# Designing a minibinder against homoserine dehydrogenase

The target is homoserine dehydrogenase from Peptoniphilus, an enzyme of amino acid biosynthesis; the sequence used may cover just one domain. The site combines a helical stretch, a neighboring loop and strand residues from both ends of the chain.

Target sequence: MRIGIIGYGNVGKAFVKLLKIKNKYLETLGINPILTYVLDSKGGIYNSNGIDFDNVIISESLKSNELYDKKINFDFLMSNKDIDVLME

Starting 70-residue minibinder: NDHLRITVLNPDFVDAIRRILEVFDRDFDMIGFSYRPAPPDDDGNAQFIVEAGPGVTAASIDATQDEIDQ

All structures and binding effects here come from computer prediction, not laboratory measurement. Each trial mutates the current lead, the best binder so far, and is compared with it. Mutated residues always belong to the binder.

## Trial 1

What happens with Leu4 to Glu, Asn10 to Phe and Phe33 to Tyr? Leu4, on the first strand, nestles among target Val11, Gly12, Phe15, Met87 and Glu88. Loop residue Asn10 hydrogen-bonds to target Asp84, and Phe33, on the second strand, touches target Val11 and Ala14.

Prediction: The variant scores level with the current lead, which stays. Glu4 loses target Gly12 and Phe15, Phe10 gives up the hydrogen bonds, and Tyr33 gains one to target Asn10. Gains and losses may cancel.

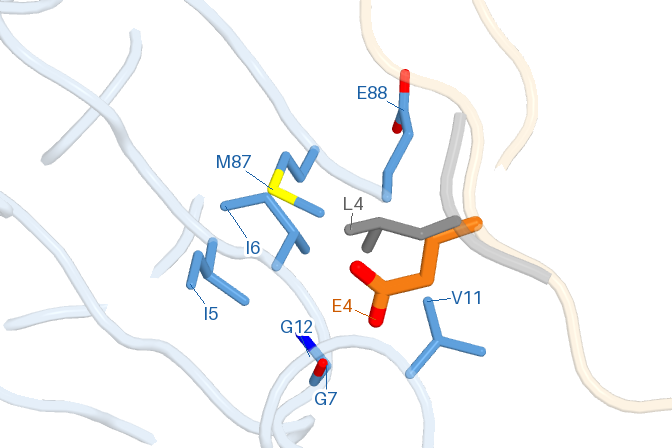
Leu4 to Glu near target Val11, Met87 and Glu88, with the old side chain gray, the new one orange and target residues blue. Here and below, any dashes link polar atoms that lie close in one sampled model; the text goes by what most predictions agree on, which may be fewer bonds.

## Trial 2

Do Gly53 to Ala and Gln65 to Asp matter? Gly53 lies in a loop without lasting target contact, while Gln65, on the second helix, touches target Ile21.

Prediction: Predicted affinity holds steady, and neither mutation is kept. Neither new residue engages the target consistently, suggesting that Gln65 contributes little here.

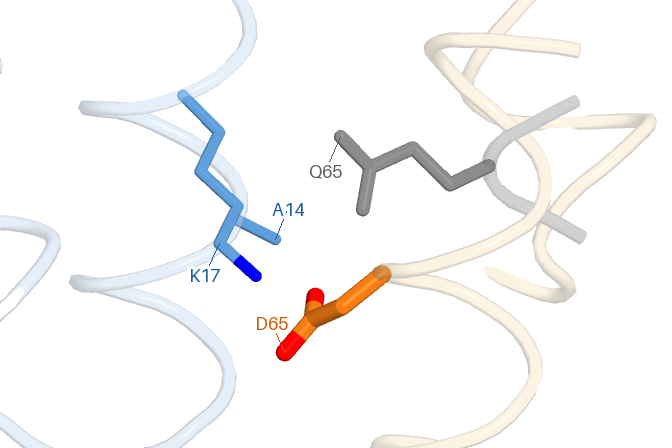
Gln65 to Asp near target Ala14 and Lys17, with the old binder overlaid on the new pose.

## Trial 3

How does the binder respond to Val8 to Lys and Thr57 to Gln? Val8, on the first strand, grazes target Asp84 and Val85; loop residue Thr57 grazes target Asn10.

Prediction: Predicted affinity falls sharply, so both are dropped. Lys8 reaches target Leu86, while Gln57 remains peripheral. Binder Leu9 loses its backbone hydrogen bond to target Asp84, hinting at disturbed strand pairing, though neither mutation is tested alone.

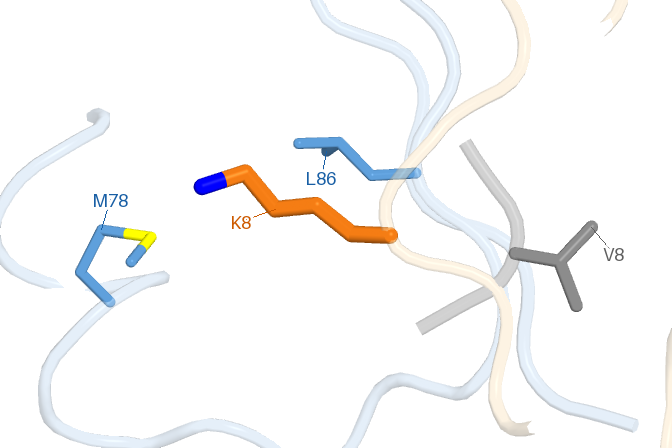
Val8 to Lys near target Met78 and Leu86, with the old binder overlaid on the new pose.

## Trial 4

What does Asp69 to Glu do? Asp69, at the end of the second helix, hydrogen-bonds through its backbone to target Lys22.

Prediction: The mutation is predicted to boost binding and joins the current lead. Glu69 trades that bond for contact with target Ile21. Its extra methylene probably helps it lie against this nonpolar residue while keeping its charge exposed.

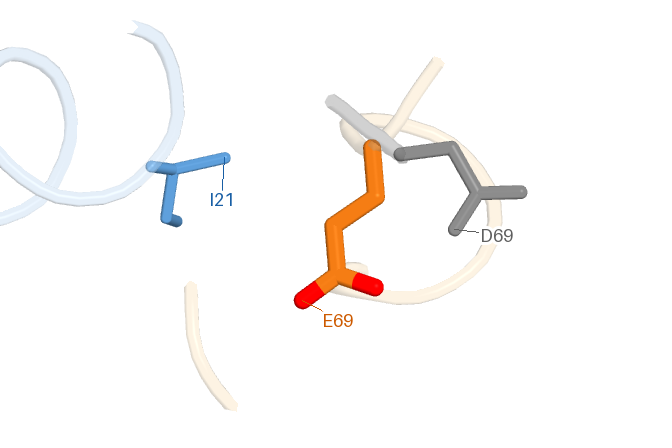
Asp69 to Glu beside target Ile21.

## Trial 5

What follows from Leu4 to His, Arg19 to Ser and Asp27 to Leu? Leu4 sits against target Val11, Phe15 and their neighbors. On the first helix, Arg19 rests on target Leu29 and Ile31, while Asp27 touches target Leu18 and forms a salt bridge with target Lys22.

Prediction: This is a poorer predicted binder and is discarded. His4 hydrogen-bonds to the backbone of target Glu88 but loses target Gly12 and Phe15. Ser19 and Leu27 make only faint contact. The lost helix packing and salt bridge are plausible causes.

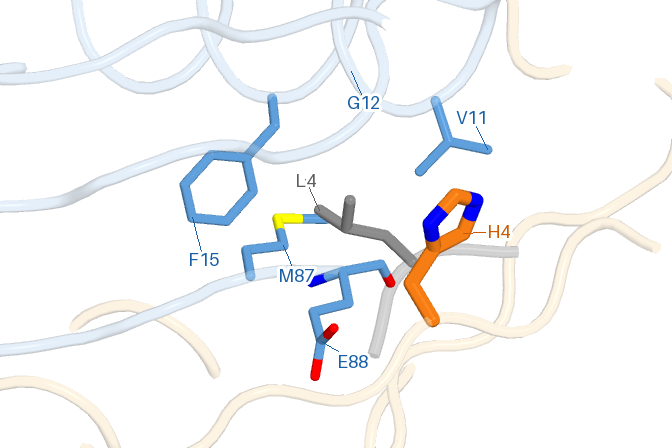
Leu4 to His among target Val11, Phe15, Met87 and Glu88.

## Trial 6

Does Ala16 to Glu change anything? Ala16, on the first helix, touches target Ile31.

Prediction: The variant scores about the same, leaving the current lead in place. Glu16 still touches target Ile31 and finds no steady charged partner, so the position appears simply to tolerate it.

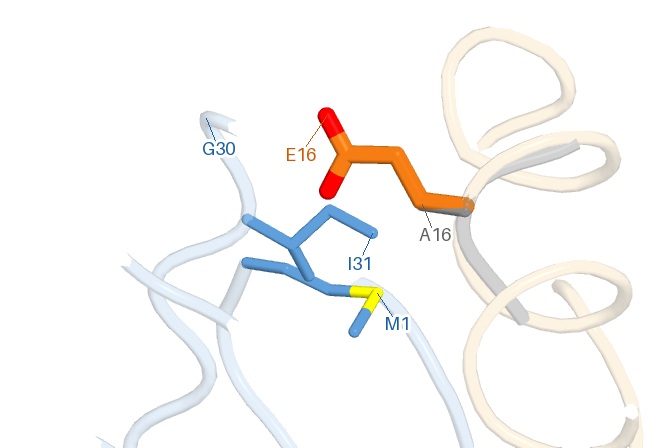
Ala16 to Glu near target Met1, Gly30 and Ile31.

## Trial 7

What if Ala16 to Glu comes with Ala52 to Lys? Ala16 contacts target Ile31, and Ala52, on the third strand, brushes target Asn10 and Val11.

Prediction: Predicted affinity rises, and both are carried forward. Glu16 retains its contact, while Lys52 only skims target Val11. Since Glu16 alone is neutral, Lys52 seems responsible, by itself or in combination. The contacts do not explain why.

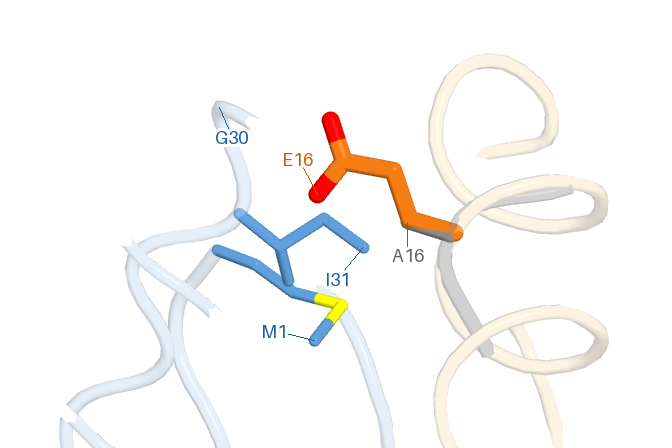
Ala16 to Glu near target Met1, Gly30 and Ile31.

## Trial 8

How do Val8 to Ala and Gln65 to Asn fare? Val8 lies at the edge of target Asp84 and Val85. Gln65 now touches target Ala14 and Lys17, hydrogen-bonding to the former's backbone.

Prediction: The pair scores below the current lead and is rejected. Asn65 keeps only target Lys17, and Ala8 just brushes target Asp84. Shortening either side chain could be responsible, although the similarly short Asp65 is tolerated in trial 2.

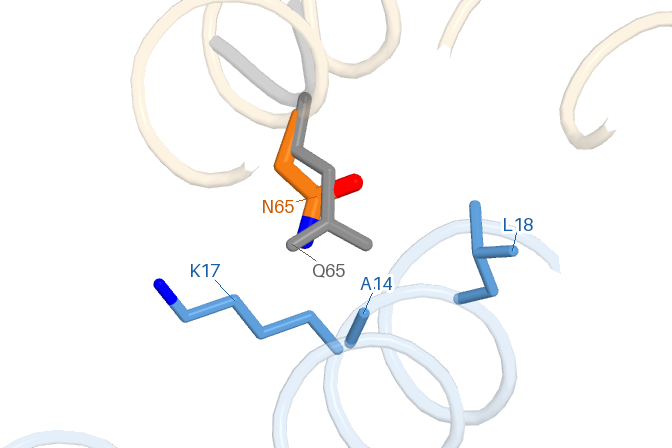
Gln65 to Asn near target Ala14, Lys17 and Leu18.

## Trial 9

What is the effect of Ile17 to Val? Ile17, on the first helix, sits against target Met1 and Val85.

Prediction: The mutation is predicted to diminish binding, so Ile17 stays. Val17 keeps both partners but, being a methylene smaller, probably fills the space less well. A distant salt bridge between binder Glu69 and target Lys20 also disappears.

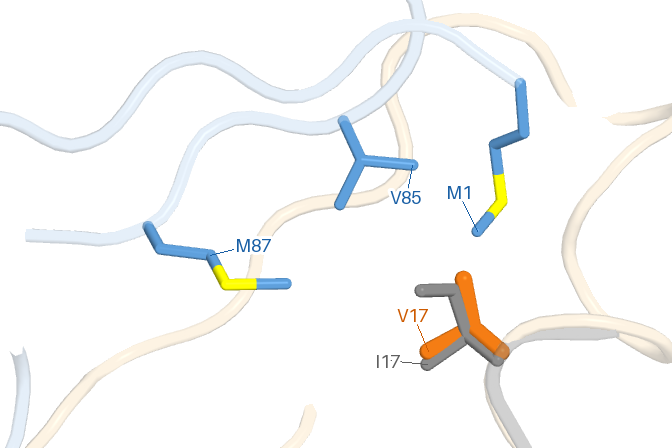
Ile17 to Val near target Met1, Val85 and Met87.

## Trial 10

Does Gln47 to Met make a difference? Gln47, on the third strand, has no regular target partner.

Prediction: Predicted affinity is essentially unchanged, and Gln47 remains. Met47 is also out of reach, which likely explains why its nonpolar side chain adds nothing.

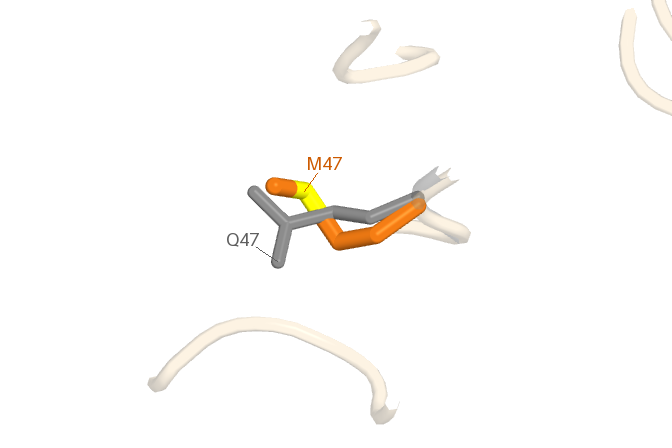
Gln47 to Met, with no target residue near enough to draw.

## Trial 11

What comes of His3 to Gln, Asp25 to Ser and Gln65 to Leu? His3, on the first strand, brushes target Val11 and Glu88; Asp25, on the first helix, makes no lasting contact. Gln65 hydrogen-bonds to target Ala14 and touches target Lys17.

Prediction: The variant is a better predicted binder and becomes the current lead. Leu65 gives up the hydrogen bond but covers target Ala14, Lys17 and Leu18, while Gln3 and Ser25 stay marginal. Added nonpolar packing is a plausible reason, though Leu65 is not tested alone.

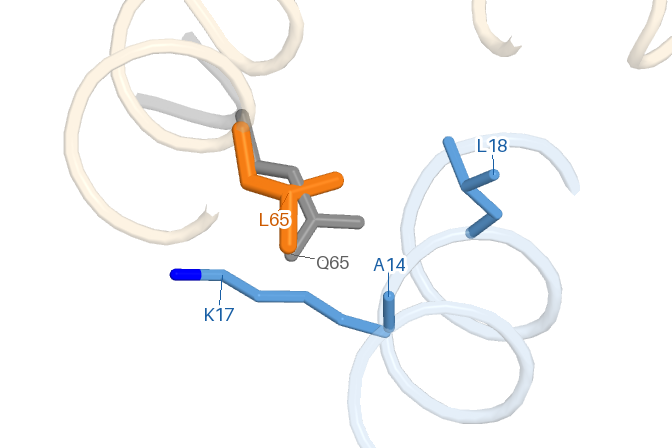
Gln65 to Leu against target Ala14, Lys17 and Leu18.

## Trial 12

Where do Leu4 to Asp, Leu65 to Phe and Ile68 to Val take the design? Leu4 occupies the patch around target Val11 and Phe15. On the second helix, Leu65 covers target Ala14, Lys17 and Leu18, and Ile68 meets target Ile21.

Prediction: Predicted affinity falls, and none is retained. Asp4 loses target Gly12 and Phe15, as the tolerated Glu4 does in trial 1. Phe65 extends to target Ile21, Val68 nearly lets go of it, and binder Glu69 loses its salt bridge to target Lys20. The second helix may fit less well.

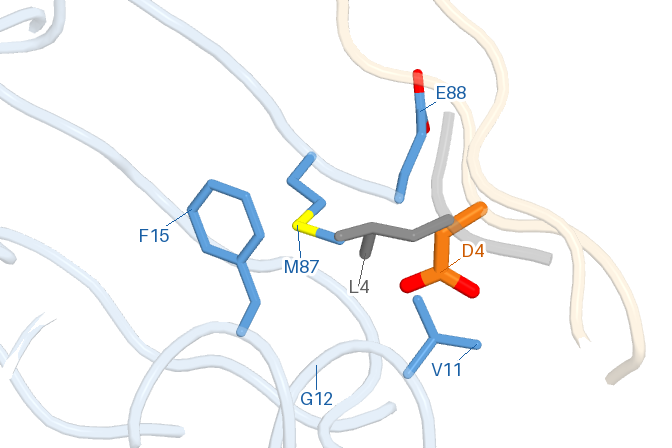
Leu4 to Asp near target Val11, Phe15, Met87 and Glu88.

## Trial 13

What about Ala58 to Ser and Ile68 to Phe? Both lie on the second helix, where Ala58 skims target Asn10 and Ile68 leans on target Ile21.

Prediction: The variant scores below the current lead and is set aside. Ser58 remains marginal. Phe68 adds target Leu18, but the bridge from binder Glu69 to target Lys20 is lost. Alongside trial 12, this suggests that isoleucine's shape suits position 68, although other mutations accompany both tests.

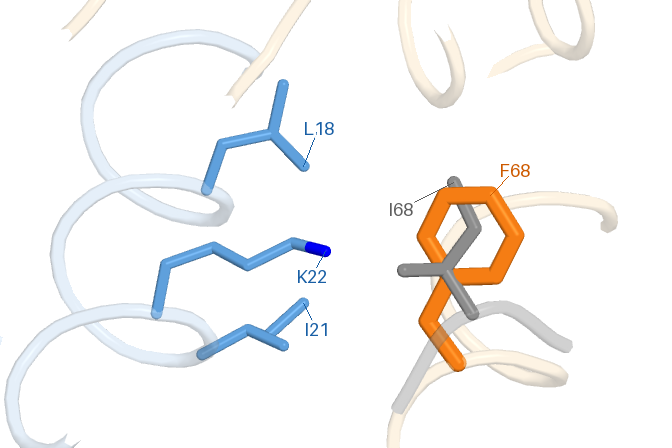
Ile68 to Phe near target Leu18, Ile21 and Lys22.

## Trial 14

Do Asp2 to Glu and Gln3 to His alter the picture? Near the binder's amino terminus, both residues graze target Val11, and Gln3 also grazes target Glu88.

Prediction: The variant is a comparable predicted binder and is not adopted. Contacts stay faint. Restoring His3 without evident cost suggests that Gln3 contributes little to the gain in trial 11.

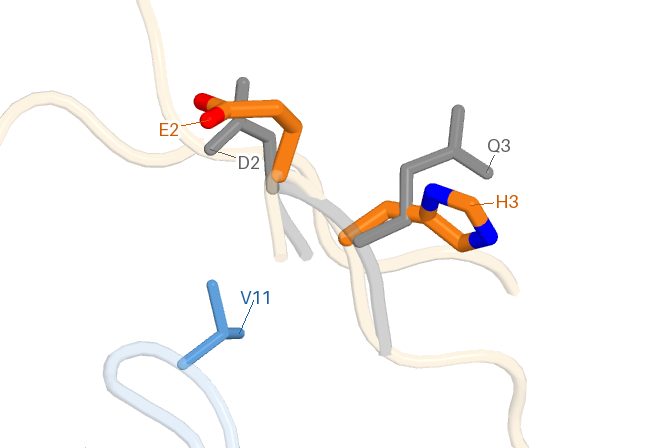
Asp2 to Glu and Gln3 to His near target Val11.

## Trial 15

What does Val50 to Ile bring? Val50, on the third strand, contacts target Val11.

Prediction: Predicted affinity stays level, so Val50 remains. Ile50 and binder Ile20 gain target Phe15, while binder Ile6 and Phe28 lose it. Packing seems to be redistributed with no net benefit.

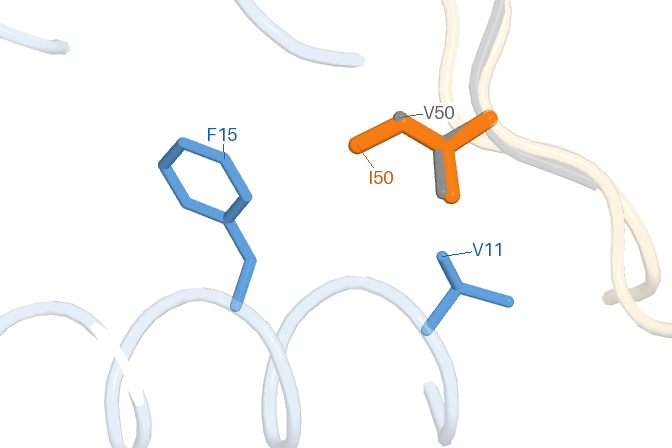
Val50 to Ile beside target Val11 and Phe15.

## Trial 16

How does Asp2 to Tyr compare? Asp2, in the opening loop, lightly brushes target Val11.

Prediction: It scores alongside the current lead, which stands. Tyr2 makes the same faint contact, so the ring apparently finds no pocket to fill.

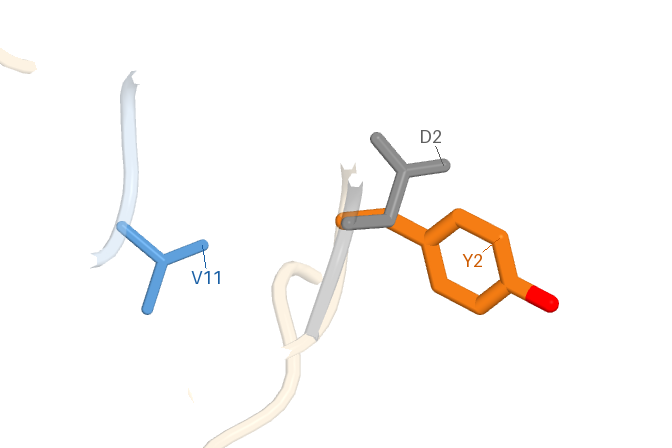
Asp2 to Tyr near target Val11.

## Trial 17

What results from Val8 to Trp and Asp27 to Phe? Val8 borders target Asp84 and Val85, while Asp27 touches target Leu18 and pairs with the charge of target Lys22.

Prediction: The pair is predicted to diminish binding greatly and is rejected. Phe27 touches both partners but cannot form the salt bridge, and Trp8 hardly meets the target. Lost charge pairing, a disturbed strand or both could be responsible.

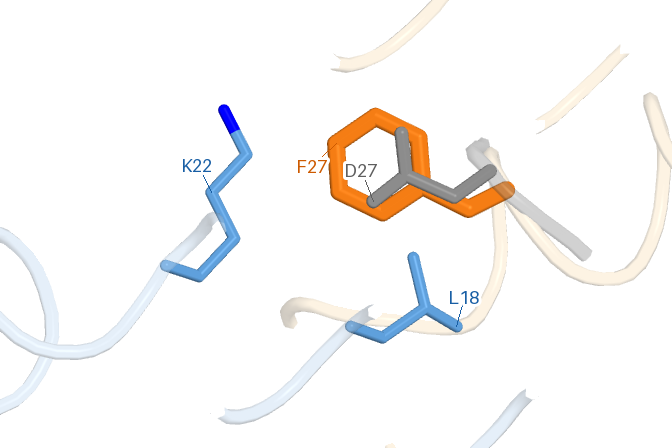
Asp27 to Phe beside target Leu18 and Lys22.

## Trial 18

What happens with Leu9 to Ser, Phe13 to Val and Val50 to Ile? Loop residue Leu9 touches target Ile83, Asp84 and Leu86, with a backbone hydrogen bond to Asp84. Phe13, on the first helix, meets target Met1 and Asp84; Val50 meets target Val11.

Prediction: Predicted affinity hardly moves, and the current lead stays. Ser9 loses the packing but keeps the backbone bond and adds a side-chain bond to the backbone of target Asp84. Val13 retains target Met1, and Ile50 again reaches target Phe15. New contacts may offset the losses.

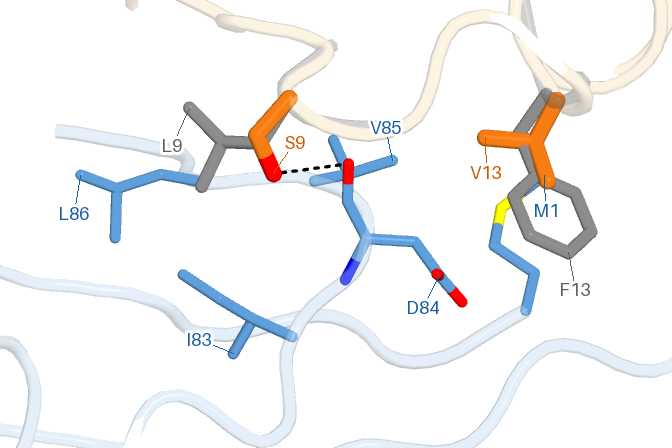
Leu9 to Ser and Phe13 to Val near target Met1, Ile83, Asp84 and Leu86.

## The final design

The best design comes from trial 11 and scores far above the start, with a confidently predicted interface. It carries His3 to Gln, Ala16 to Glu, Asp25 to Ser, Ala52 to Lys, Gln65 to Leu and Asp69 to Glu.

Final sequence: NDQLRITVLNPDFVDEIRRILEVFSRDFDMIGFSYRPAPPDDDGNAQFIVEKGPGVTAASIDATLDEIEQ

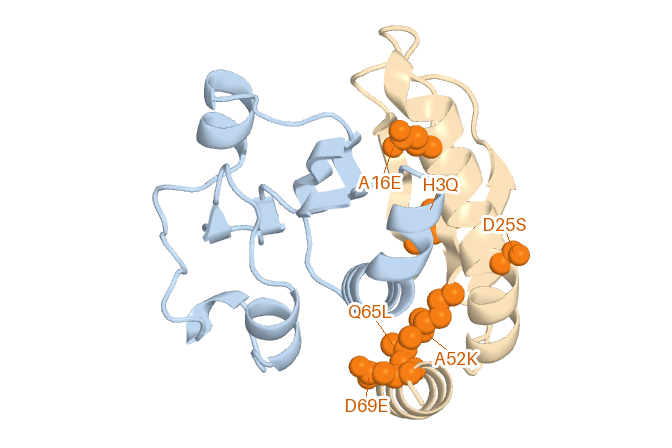
The final complex, with the target pale blue, the binder pale orange and side chains that differ from the start as orange spheres.

## What this target wants

The predictions favor a binder that pairs its backbone with target Asp84, Leu86 and Glu88, here through binder residues 5, 7, 9 and 10. Valine looks safest at binder position 8: every variant replacing it scores lower, though each carries another mutation.

Nonpolar packing supports this pairing. Binder Leu4, Ile6, Phe24 and Phe28 surround target Phe15, while binder Ile20 and Val23 cover target Leu26. The predictions prefer isoleucine to valine at binder position 17. Along the target helix, they favor designs with binder Leu65 over Ala14, Lys17 and Leu18, and binder Ile68 against Ile21.

Acidic side chains suit the target's lysines: binder Asp27 pairs with Lys22, Asp66 with Lys17, and Glu69, preferred over aspartate, with Lys20. Binder Lys52 is also favored alongside Glu16, for no clear structural reason.

The predictions discourage trading binder Asp27 for a nonpolar residue or resizing Ile68, though both lessons rest on combined mutations. They show no benefit from the nonpolar or aromatic replacements tried at outlying binder positions 2 and 47.